# Mutating an antibody Fv against a DUF4926 domain

The target is a DUF4926 domain-containing protein from Candidatus Omnitrophota.

Target sequence: MSRNVILNIGDTIKYSGECTGIIEKIRIISTGNYIEQYEYNGNGEDIVLTLRNDHGITNLWLKDTSISKIF

Starting binder, an antibody Fv numbered sequentially along each chain: VH: QVHLVQSGSELKKPGASVKVSCKASGYTFTNYNMKWVRQAPGQGLEWMGWINPLSGTPAYAQGFTGRFVFSLDTSVDTAFLEISSLKTEDTGIYYCATNPYDPDDDPDFDVHALRVWGRGTLVTVSS VL: QSVLTQPPSASGTPGQSVNISCSGSSSLLGRNDVYWYQQLPGTAPKLLIYRNNKRLSGVPDRFSGSKSDTSASLAISGLRSEDEADYYCATFDYSQNATLFGGGTKLTVL

Structure prediction before any mutation:
Amino acid sequence: MSRNVILNIGDTIKYSGECTGIIEKIRIISTGNYIEQYEYNGNGEDIVLTLRNDHGITNLWLKDTSISKIF
Amino acid sequence: QVHLVQSGSELKKPGASVKVSCKASGYTFTNYNMKWVRQAPGQGLEWMGWINPLSGTPAYAQGFTGRFVFSLDTSVDTAFLEISSLKTEDTGIYYCATNPYDPDDDPDFDVHALRVWGRGTLVTVSS
Amino acid sequence: QSVLTQPPSASGTPGQSVNISCSGSSSLLGRNDVYWYQQLPGTAPKLLIYRNNKRLSGVPDRFSGSKSDTSASLAISGLRSEDEADYYCATFDYSQNATLFGGGTKLTVL
């Protein structure tokens, strides 16, 4: 059972196994708004993260993705 | 319309405390950090830090980790700056600022831009 | 160490152009975007330029920005008396997790 996690611009997250990226943008799909923080409860159907990683920029739709913050 | 309305001028003696308010309107308060900037008389702008209204967590710039406290009341969309044990060198104008997304101004959203500012609160510390 | 340096003053005559410089290390300016703020006398700062060269909506196109790895510049063409103000460059310093402001440049229009 995942705990709620506050995602902030600038956080490093792990996704898709061993991939990592730094959150540069958080977008609410339904409104088109960009926000600086989001309380993630395991349900991210309305959220896209823009991540910076070793290969550039990746957009990650949170609908079916398990993520965790790297502390 | 996004607005930040700050409380009025304060005149204090050394050793007292002051609490400056910054009431936000026109955007979802918990979506964007509130930033604080100081300007001493005749001086430039100085970054103080920010507070995250979703988590309640402040982040203070170096030099502001002691007597300066950021807080919030999300029921009235208001941020606060409290300065304790006031010194004469605390005299200055204290600004709140934020950057809610507006696609007309910045369609790609630059998180570090400070687009919206309060008018500032003058705090004068004098014996 | 992490410092943005601006000339303390600049001047020009109406109708001419002026550049206001903002200097920093390559580890700071080579990696980070620059912002420019105008502060008219007795008022709060106002954002003019973000991401090095983007004008905020409503900012006249006679204001423009540029950046290299060690410097940034705010250019103001067609100077007007209402441009007389203090101008600050700024950048976000990821190593300090904080915004840095330059010391400011007082622009006088003669």
């Amino acid at each position: 059972m995942s705990r709620n996690v506050i995602l902030n611009i600038g956080d490093t997250i792990k996704y898709s196994g061993e991939c990592t990226g730094i959150i540069e943008k958080i977008r609410i799909i339904s409104t088109g708004n960009y926000i600086e923080q989001y309380e993630y409860n395991g349900n991210g159907e309305d959220i896209v993260l823009t991540l910076r990683n070793d290969h550039g920029i990746t957009n990650l739709w949170l609908k079916d993705t398990s993520i965790s913050k790297i502390f | 319309q996004v607005h930040l309305v700050q409380s009025g001028s304060e005149l204090k003696k050394p050793g007292a405390s002051v609490k400056v308010s910054c009431k936000a309107s026109g955007y979802t308060f918990t979506n964007y950090n509130m930033k604080w900037v100081r300007q001493a008389p005749g001086q430039g702008l100085e970054w103080m830090g920010w507070i995250n209204p979703l988590s309640g967590t402040p982040a203070y710039a170096q030099g502001f980790t002691g007597r300066f406290v950021f807080s919030l009341d999300t029921s009235v969309d208001t941020a606060f700056l409290e300065i304790s044990s006031l010194k004469t060198e605390d005299t200055g104008i204290y600004y709140c600022a934020t950057n809610p997304y507006d696609p007309d101004d910045d369609p790609d959203f630059d998180v570090h831009a400070l687009r919206v500012w309060g008018r500032g609160t003058l705090v004068t510390v004098s014996s | 160490q992490s410092v943005l340096t601006q000339p303390p003053s600049a001047s020009g005559t109406p109708g001419q152009s002026v550049n206001i410089s903002c200097s920093g290390s390559s580890s700071l300016l080579g990696r980070n975007d620059v912002y420019w703020y105008q502060q008219l006398p007795g008022t709060a700062p106002k954002l003019l330029i973000y991401r090095n060269n983007k004008r905020l909506s409503g900012v006249p196109d006679r204001f423009s920005g540029s950046k290299s790895d060690t410097s940034a510049s705010l250019a103001i063409s067609g100077l007007r008396s209402e441009d007389e103000a203090d101008y600050y460059c700024a950048t976000f310093d990821y190593s300090q997790n904080a915004t840095l402001f330059g010391g400011g440049t007082k622009l006088t229009v003669l």

Every structure and every binding outcome described here was computed by a model, and none was measured in an experiment.

## Round 1: heavy-chain F109P + V111T

Both mutations fell in CDR-H3. In the starting design, which was the first running best, heavy-chain F109 packed against Y34 and E36 of the target, and heavy-chain V111 lay against target I9 and E36.

The binder bearing F109P + V111T was predicted to underperform the running best by a wide margin, so the starting design was kept. Neither new residue could be placed with confidence. A likely reason is that proline lacks the aromatic ring of phenylalanine and threonine is more polar than valine, but the pair was tested together and the blame cannot be divided.

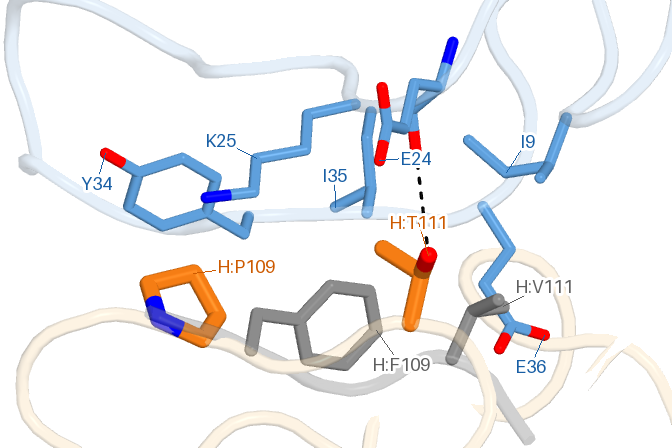
Heavy-chain F109P and V111T near target residues I9, E24, K25, Y34, I35 and E36, with the old side chains in gray, the new ones in orange and the target in blue. In every panel, a dashed line is a polar contact in that particular model; the text follows the consensus of the predictions, so the two can differ.

## Round 2: heavy-chain T30S + F109L

Heavy-chain T30, in CDR-H1, made a hydrogen bond to target Q37 through its backbone. Heavy-chain F109 again supplied its packing against target Y34 and E36.

Of the two, the running best and the T30S + F109L variant, the better predicted binder of the target was the running best, and by a large gap. It stayed in place. The model gave no trustworthy position for either new side chain. Serine is a close relative of threonine, whereas leucine has no aromatic ring to offer Y34, so F109L may have been the costlier change; the paired test cannot confirm this.

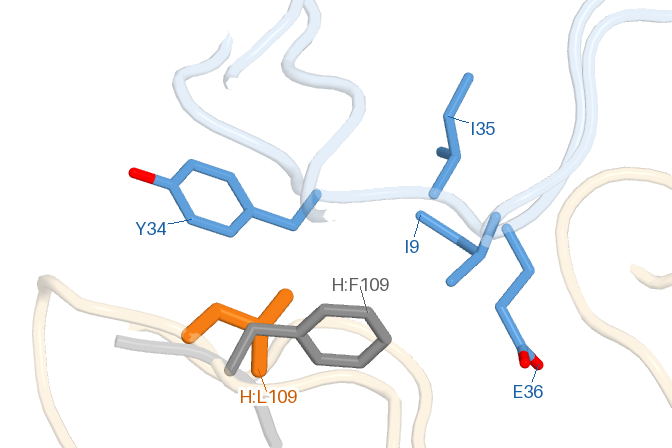
Heavy-chain F109L near target residues I9, Y34, I35 and E36.

## Round 3: heavy-chain N31D + L54Y

Heavy-chain N31, in CDR-H1, packed against target I35 and shared a backbone-to-backbone hydrogen bond with E36. Heavy-chain L54, in CDR-H2, covered target I6, Q37, Y38 and E39.

Introducing N31D + L54Y into the binder was predicted to lower its affinity for the target greatly, and the running best did not change. The variant's contacts could not be modelled reliably. Tyrosine is larger than leucine and carries a polar hydroxyl, so it may have suited the space beside I6 poorly, though N31D could have contributed.

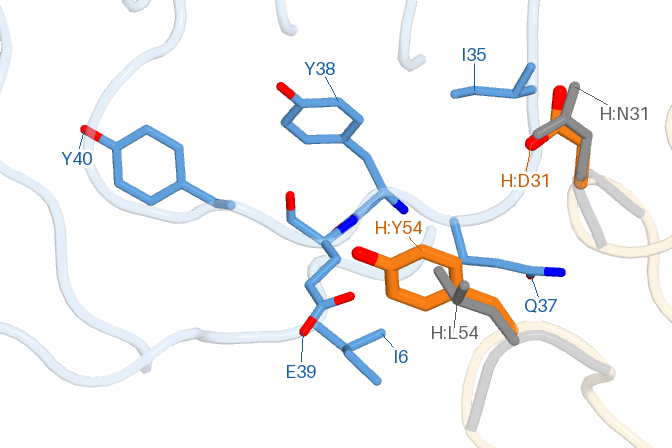
Heavy-chain N31D and L54Y, with the variant laid onto the running best's pose, near target residues I6, I35, Q37, Y38, E39 and Y40.

## Round 4: heavy-chain N52G + L54I

Both positions were in CDR-H2. Heavy-chain N52 hydrogen-bonded to target N8 and Q37 and packed on Q37. Heavy-chain L54 still lay over I6, Q37, Y38 and E39.

The N52G + L54I mutant was predicted to bind the target more avidly than the running best, a plain gain. It became the new running best, and both mutations were carried forward.

G52 kept only a faint touch on Q37. I54 packed on I6 and Q37 and added a backbone hydrogen bond to Q37. Nearby, heavy-chain S55 gained hydrogen bonds to Q37 from both its backbone and its side chain, and heavy-chain Y32 gained one to target N33, while the T30 backbone bond was lost. Perhaps the smaller glycine let the loop settle closer to Q37, but the two mutations were not separated.

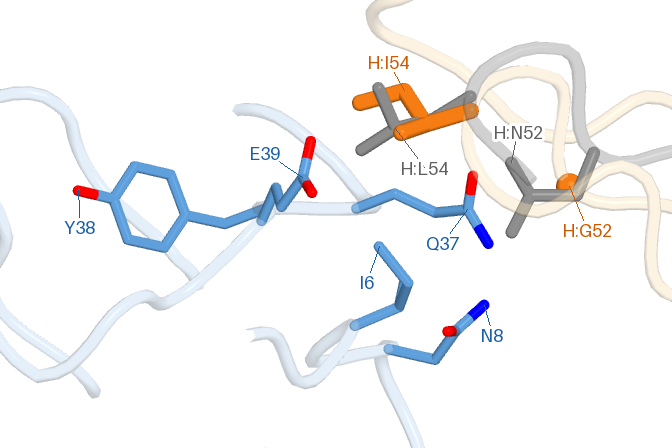
Heavy-chain N52G and L54I near target residues I6, N8, Q37, Y38 and E39.

## Round 5: heavy-chain F109W + V111Y

In the new running best, heavy-chain F109 packed on target Y34 and E36, and heavy-chain V111 on I9, E24 and E36. Here both gave way to larger aromatic residues.

The binder bearing F109W + V111Y was predicted to underperform the running best by a wide margin, and was set aside. Yet W109 and Y111 touched the same target residues as their predecessors. The only listed loss was the hydrogen bond from heavy-chain Y32 to N33, which hardly accounts for so large a drop. The added bulk may have strained the fit, but the contacts do not show it.

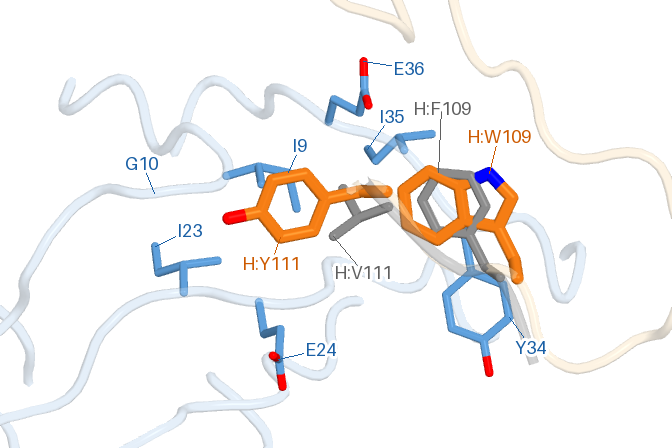
Heavy-chain F109W and V111Y near target residues I9, G10, I23, E24, Y34, I35 and E36.

## Round 6: heavy-chain S55P + Y101Q

Heavy-chain S55, in CDR-H2, packed on target I6 and hydrogen-bonded to Q37 through both backbone and side chain. Heavy-chain Y101, in CDR-H3, packed on target N33 and Y34.

Of the two, the running best and the S55P + Y101Q variant, the better binder by prediction was the running best, by a large gap, and it was retained. The variant's interface was too uncertain to read. Proline has no hydroxyl with which to replace serine's side-chain hydrogen bond, and glutamine has no aromatic ring, so either change could plausibly have hurt.

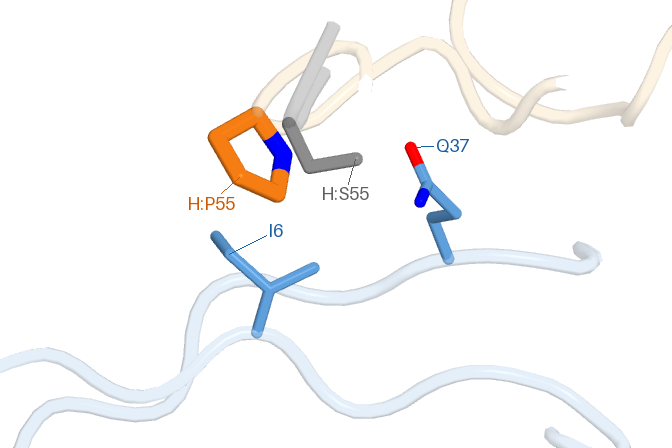
Heavy-chain S55P, with the variant laid onto the running best's pose, near target residues I6 and Q37.

## Round 7: heavy-chain Y101Q + D108Q

Heavy-chain Y101 sat against target N33 and Y34. Heavy-chain D108, also in CDR-H3, reached target K25 with a backbone hydrogen bond.

Introducing Y101Q + D108Q into the binder was predicted to lower its affinity for the target greatly, leaving the running best as it was. Q101 held on to Y34 but not N33, and Q108 had no stable partner. Heavy-chain F109 also lost its packing on Y34 and E36, though N31 and I54 each gained a contact, with Q37 and Y38 respectively. The loss of tyrosine's ring probably weakened the packing around Y34, with an unknown share due to D108Q.

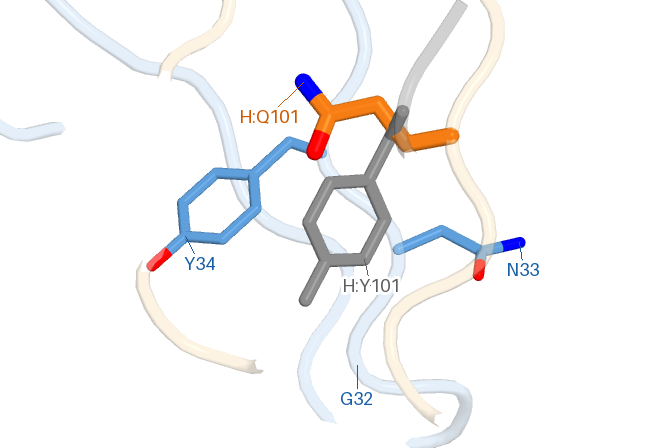
Heavy-chain Y101Q near target residues G32, N33 and Y34.

## Round 8: heavy-chain K35S + light-chain Y94L

Heavy-chain K35, in CDR-H1, formed a salt bridge with target E36. Light-chain Y94, in CDR-L3, packed on target I22 and R52.

The K35S + Y94L mutant was predicted to bind the target far less avidly than the running best, which remained. No dependable contacts emerged for either replacement. Serine carries no charge to pair with E36, and that is a likely cost, although light-chain Y94L may have added its own.

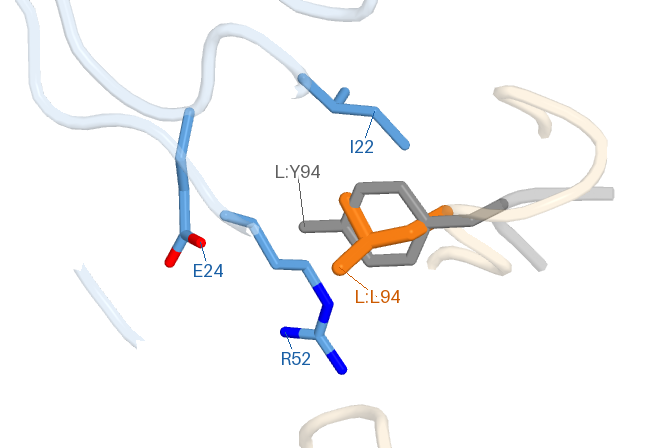
Light-chain Y94L, with the variant laid onto the running best's pose, near target residues I22, E24 and R52.

## Round 9: heavy-chain P107L + light-chain Y94A

Heavy-chain P107, in CDR-H3, made only marginal contact with target Y34. Light-chain Y94 held its place on I22 and R52.

The binder bearing P107L + Y94A was predicted to underperform the running best by a wide margin, and was not kept. Neither L107 nor light-chain A94 had a lasting contact with the target. The heavy chain also lost the Y32 bond to N33, the D108 bond to K25 and the F109 packing on E36, while I54 gained Y38. Alanine is much smaller than tyrosine, which likely explains the contacts lost at position 94, if not the whole outcome.

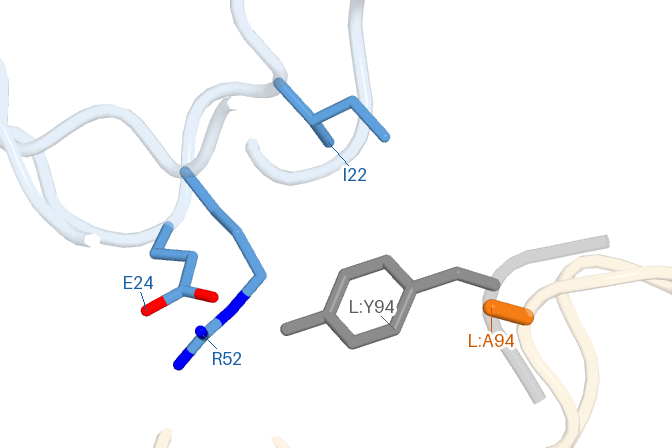
Light-chain Y94A near target residues I22, E24 and R52.

## Round 10: heavy-chain Y101L + light-chain N97H

Heavy-chain Y101 packed on target N33 and Y34, while light-chain N97, in CDR-L3, just grazed G10.

Of the two, the running best and the Y101L + N97H variant, the better predicted binder was again the running best, by a large gap. L101 still packed on Y34 but left N33, and light-chain H97 made slight contact with G10 and D11. Several heavy-chain contacts shifted: P103 gained G32 and P107 gained a backbone bond to K25, while Y32, D108 and F109 each lost one. Leucine is greasy but not aromatic, which may be why it served poorly here; light-chain N97H remains a possible contributor.

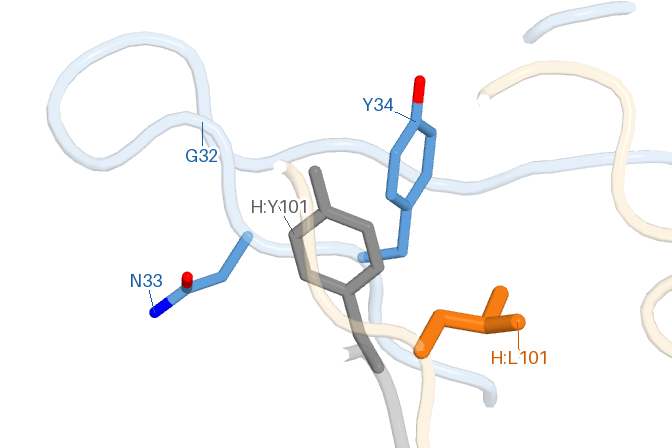
Heavy-chain Y101L near target residues G32, N33 and Y34.

## Round 11: heavy-chain N31I + F109L

Heavy-chain N31 packed on target I35 and paired with E36 backbone to backbone. Heavy-chain F109 packed on Y34 and E36.

Introducing N31I + F109L into the binder was predicted to lower its affinity for the target greatly, and the running best stood. I31 kept its predecessor's contacts and added a backbone bond with Q37, but L109 lost its hold on the target. Backbone bonds from S55 to Q37 and D108 to K25 disappeared too. The contacts point towards F109L as the more damaging change, though only as an inference.

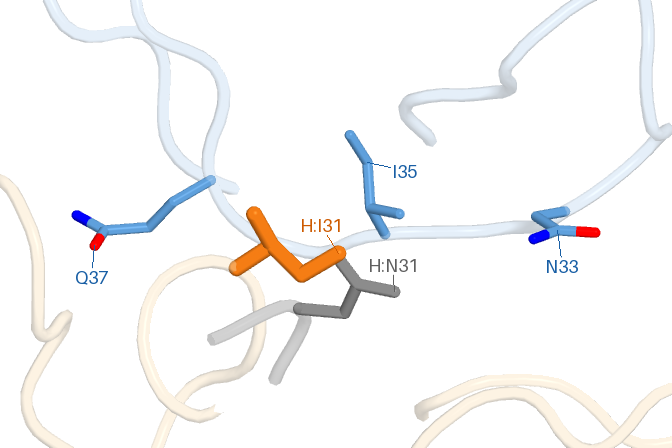
Heavy-chain N31I near target residues N33, I35 and Q37.

## Round 12: heavy-chain N31K + I54Y

Heavy-chain N31 kept the same role beside I35 and E36. Heavy-chain I54 packed on target I6 and Q37, with a backbone hydrogen bond to Q37.

The N31K + I54Y mutant was predicted to bind the target far less avidly than the running best, and was dropped. Its binding pose was too doubtful to interpret. As with the earlier tyrosine at position 54, excess size is a reasonable suspect, but N31K was changed at the same time.

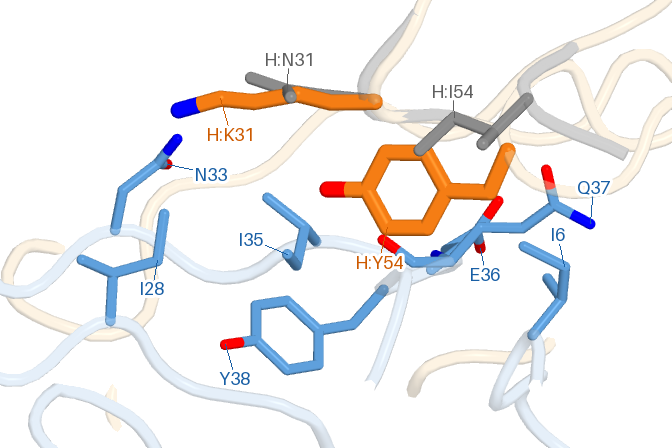
Heavy-chain N31K and I54Y, with the variant laid onto the running best's pose, near target residues I6, I28, N33, I35, E36, Q37 and Y38.

## Round 13: heavy-chain Y32W + light-chain N97S

Heavy-chain Y32, in CDR-H1, hydrogen-bonded to target N33 and to the backbone of Y34, and packed on Y34, I35 and E36. Light-chain N97 brushed G10.

The binder bearing Y32W + N97S was predicted to underperform the running best by a wide margin, so nothing was carried forward. The new contacts could not be assigned with confidence. Tryptophan is bulkier and lacks tyrosine's hydroxyl, so Y32W was probably harmful; light-chain N97S had less contact to lose.

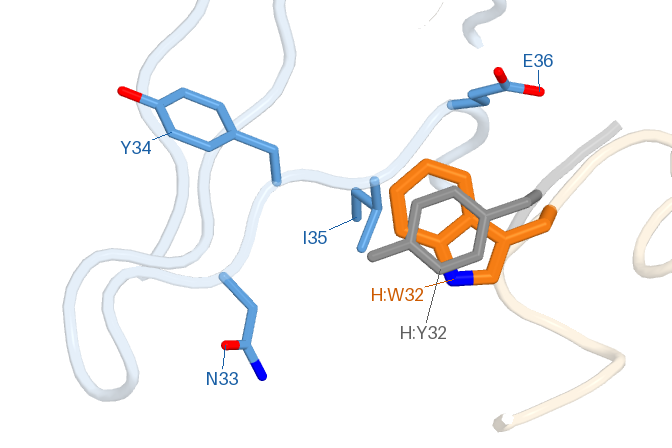
Heavy-chain Y32W near target residues N33, Y34, I35 and E36.

## Round 14: heavy-chain P53I + F109M

Heavy-chain P53, in CDR-H2, packed on target Q37, and heavy-chain F109 on Y34 and E36.

Of the two, the running best and the P53I + F109M variant, the better binder by prediction was the running best, by a large gap. The variant was modelled in a different pose, with I53 bonded backbone to backbone with target D54 and M109 only skimming N59. Methionine's lack of an aromatic ring may have loosened the original arrangement, but P53I could equally have done so.

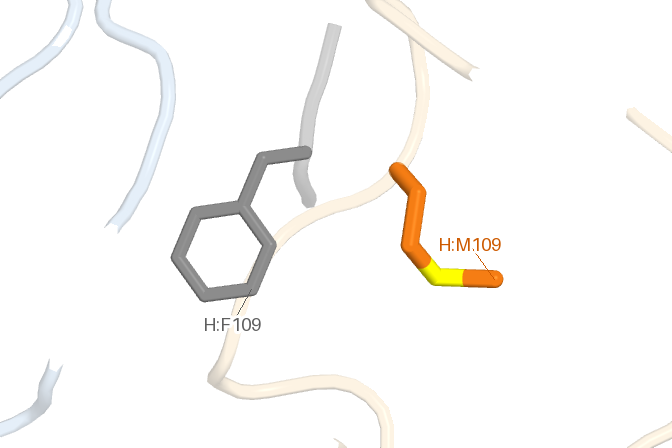
Heavy-chain F109M, with the old binder laid onto the new pose; no target residue is close enough to be drawn.

## Round 15: heavy-chain I54V + light-chain N32E

Heavy-chain I54 packed on target I6 and Q37 and made its backbone bond to Q37. Light-chain N32, in CDR-L1, had only a weak contact with target R52.

Introducing I54V + N32E into the binder was predicted to raise its affinity for the target, again a plain gain, and the variant became the running best. V54 kept the backbone bond and the packing on Q37 but gave up I6. Light-chain E32 formed a salt bridge with R52. Heavy-chain F109 lost its contact with E36, and light-chain R31 now sat near the like-charged R52. The new pairing of opposite charges is the likeliest source of the gain, although I54V was not tested alone.

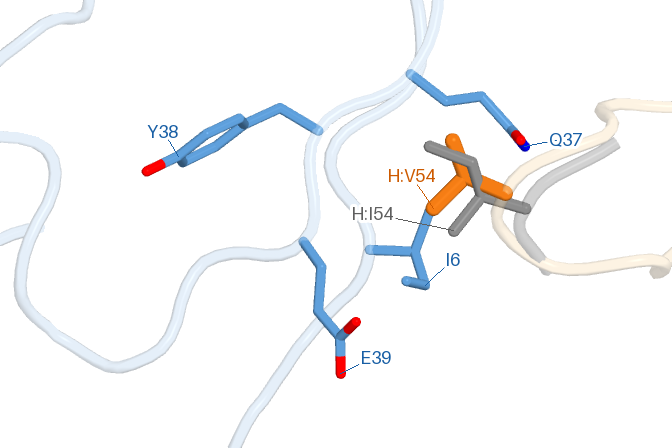
Heavy-chain I54V near target residues I6, Q37, Y38 and E39.

## The overall best design

The round 15 design was the overall best, and was predicted to bind far better than the starting binder. It differed by heavy-chain N52G and L54V and light-chain N32E.

Final binder: VH: QVHLVQSGSELKKPGASVKVSCKASGYTFTNYNMKWVRQAPGQGLEWMGWIGPVSGTPAYAQGFTGRFVFSLDTSVDTAFLEISSLKTEDTGIYYCATNPYDPDDDPDFDVHALRVWGRGTLVTVSS VL: QSVLTQPPSASGTPGQSVNISCSGSSSLLGREDVYWYQQLPGTAPKLLIYRNNKRLSGVPDRFSGSKSDTSASLAISGLRSEDEADYYCATFDYSQNATLFGGGTKLTVL

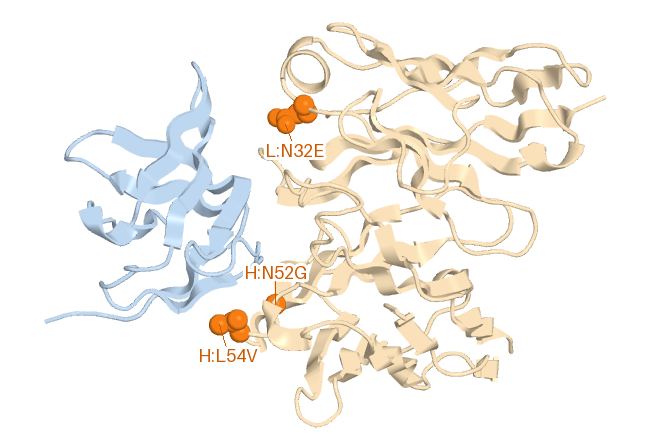
The whole final complex, with the target in pale blue, the binder in pale orange and the side chains that differ from the start as orange spheres.

## What this target wants from a binder

The predictions favored a heavy chain that gripped the target's N33 to Q37 stretch. At Q37, they favored a compact CDR-H2: glycine at 52, a small aliphatic residue at 54 and serine at 55. Tyrosine at 54 accompanied a large loss twice, and proline at 55 once, always alongside another mutation.

At E36, heavy-chain K35 offered the matching positive charge, and the one variant without it fared far worse. Heavy-chain Y32 and Y101 supplied aromatic rings around N33 and Y34. Tryptophan at 32, and glutamine or leucine at 101, all appeared in much weaker designs.

Heavy-chain F109 was best left alone: proline, leucine, tryptophan and methionine all came with large losses, even when tryptophan kept the contacts. Valine at 111 also looked preferable to threonine or tyrosine, though it was only ever changed together with F109. Position 31 stayed asparagine, but its three replacements were always paired with a suspect partner, so its own preference is unclear.

On the light chain, R52 favored a negative charge at position 32 and tyrosine at 94. The predictions advise against removing that ring, leaving E36 without a positive partner, or crowding the surface near I6 and Q37. Because every round changed two residues, these remain leanings, not isolated effects.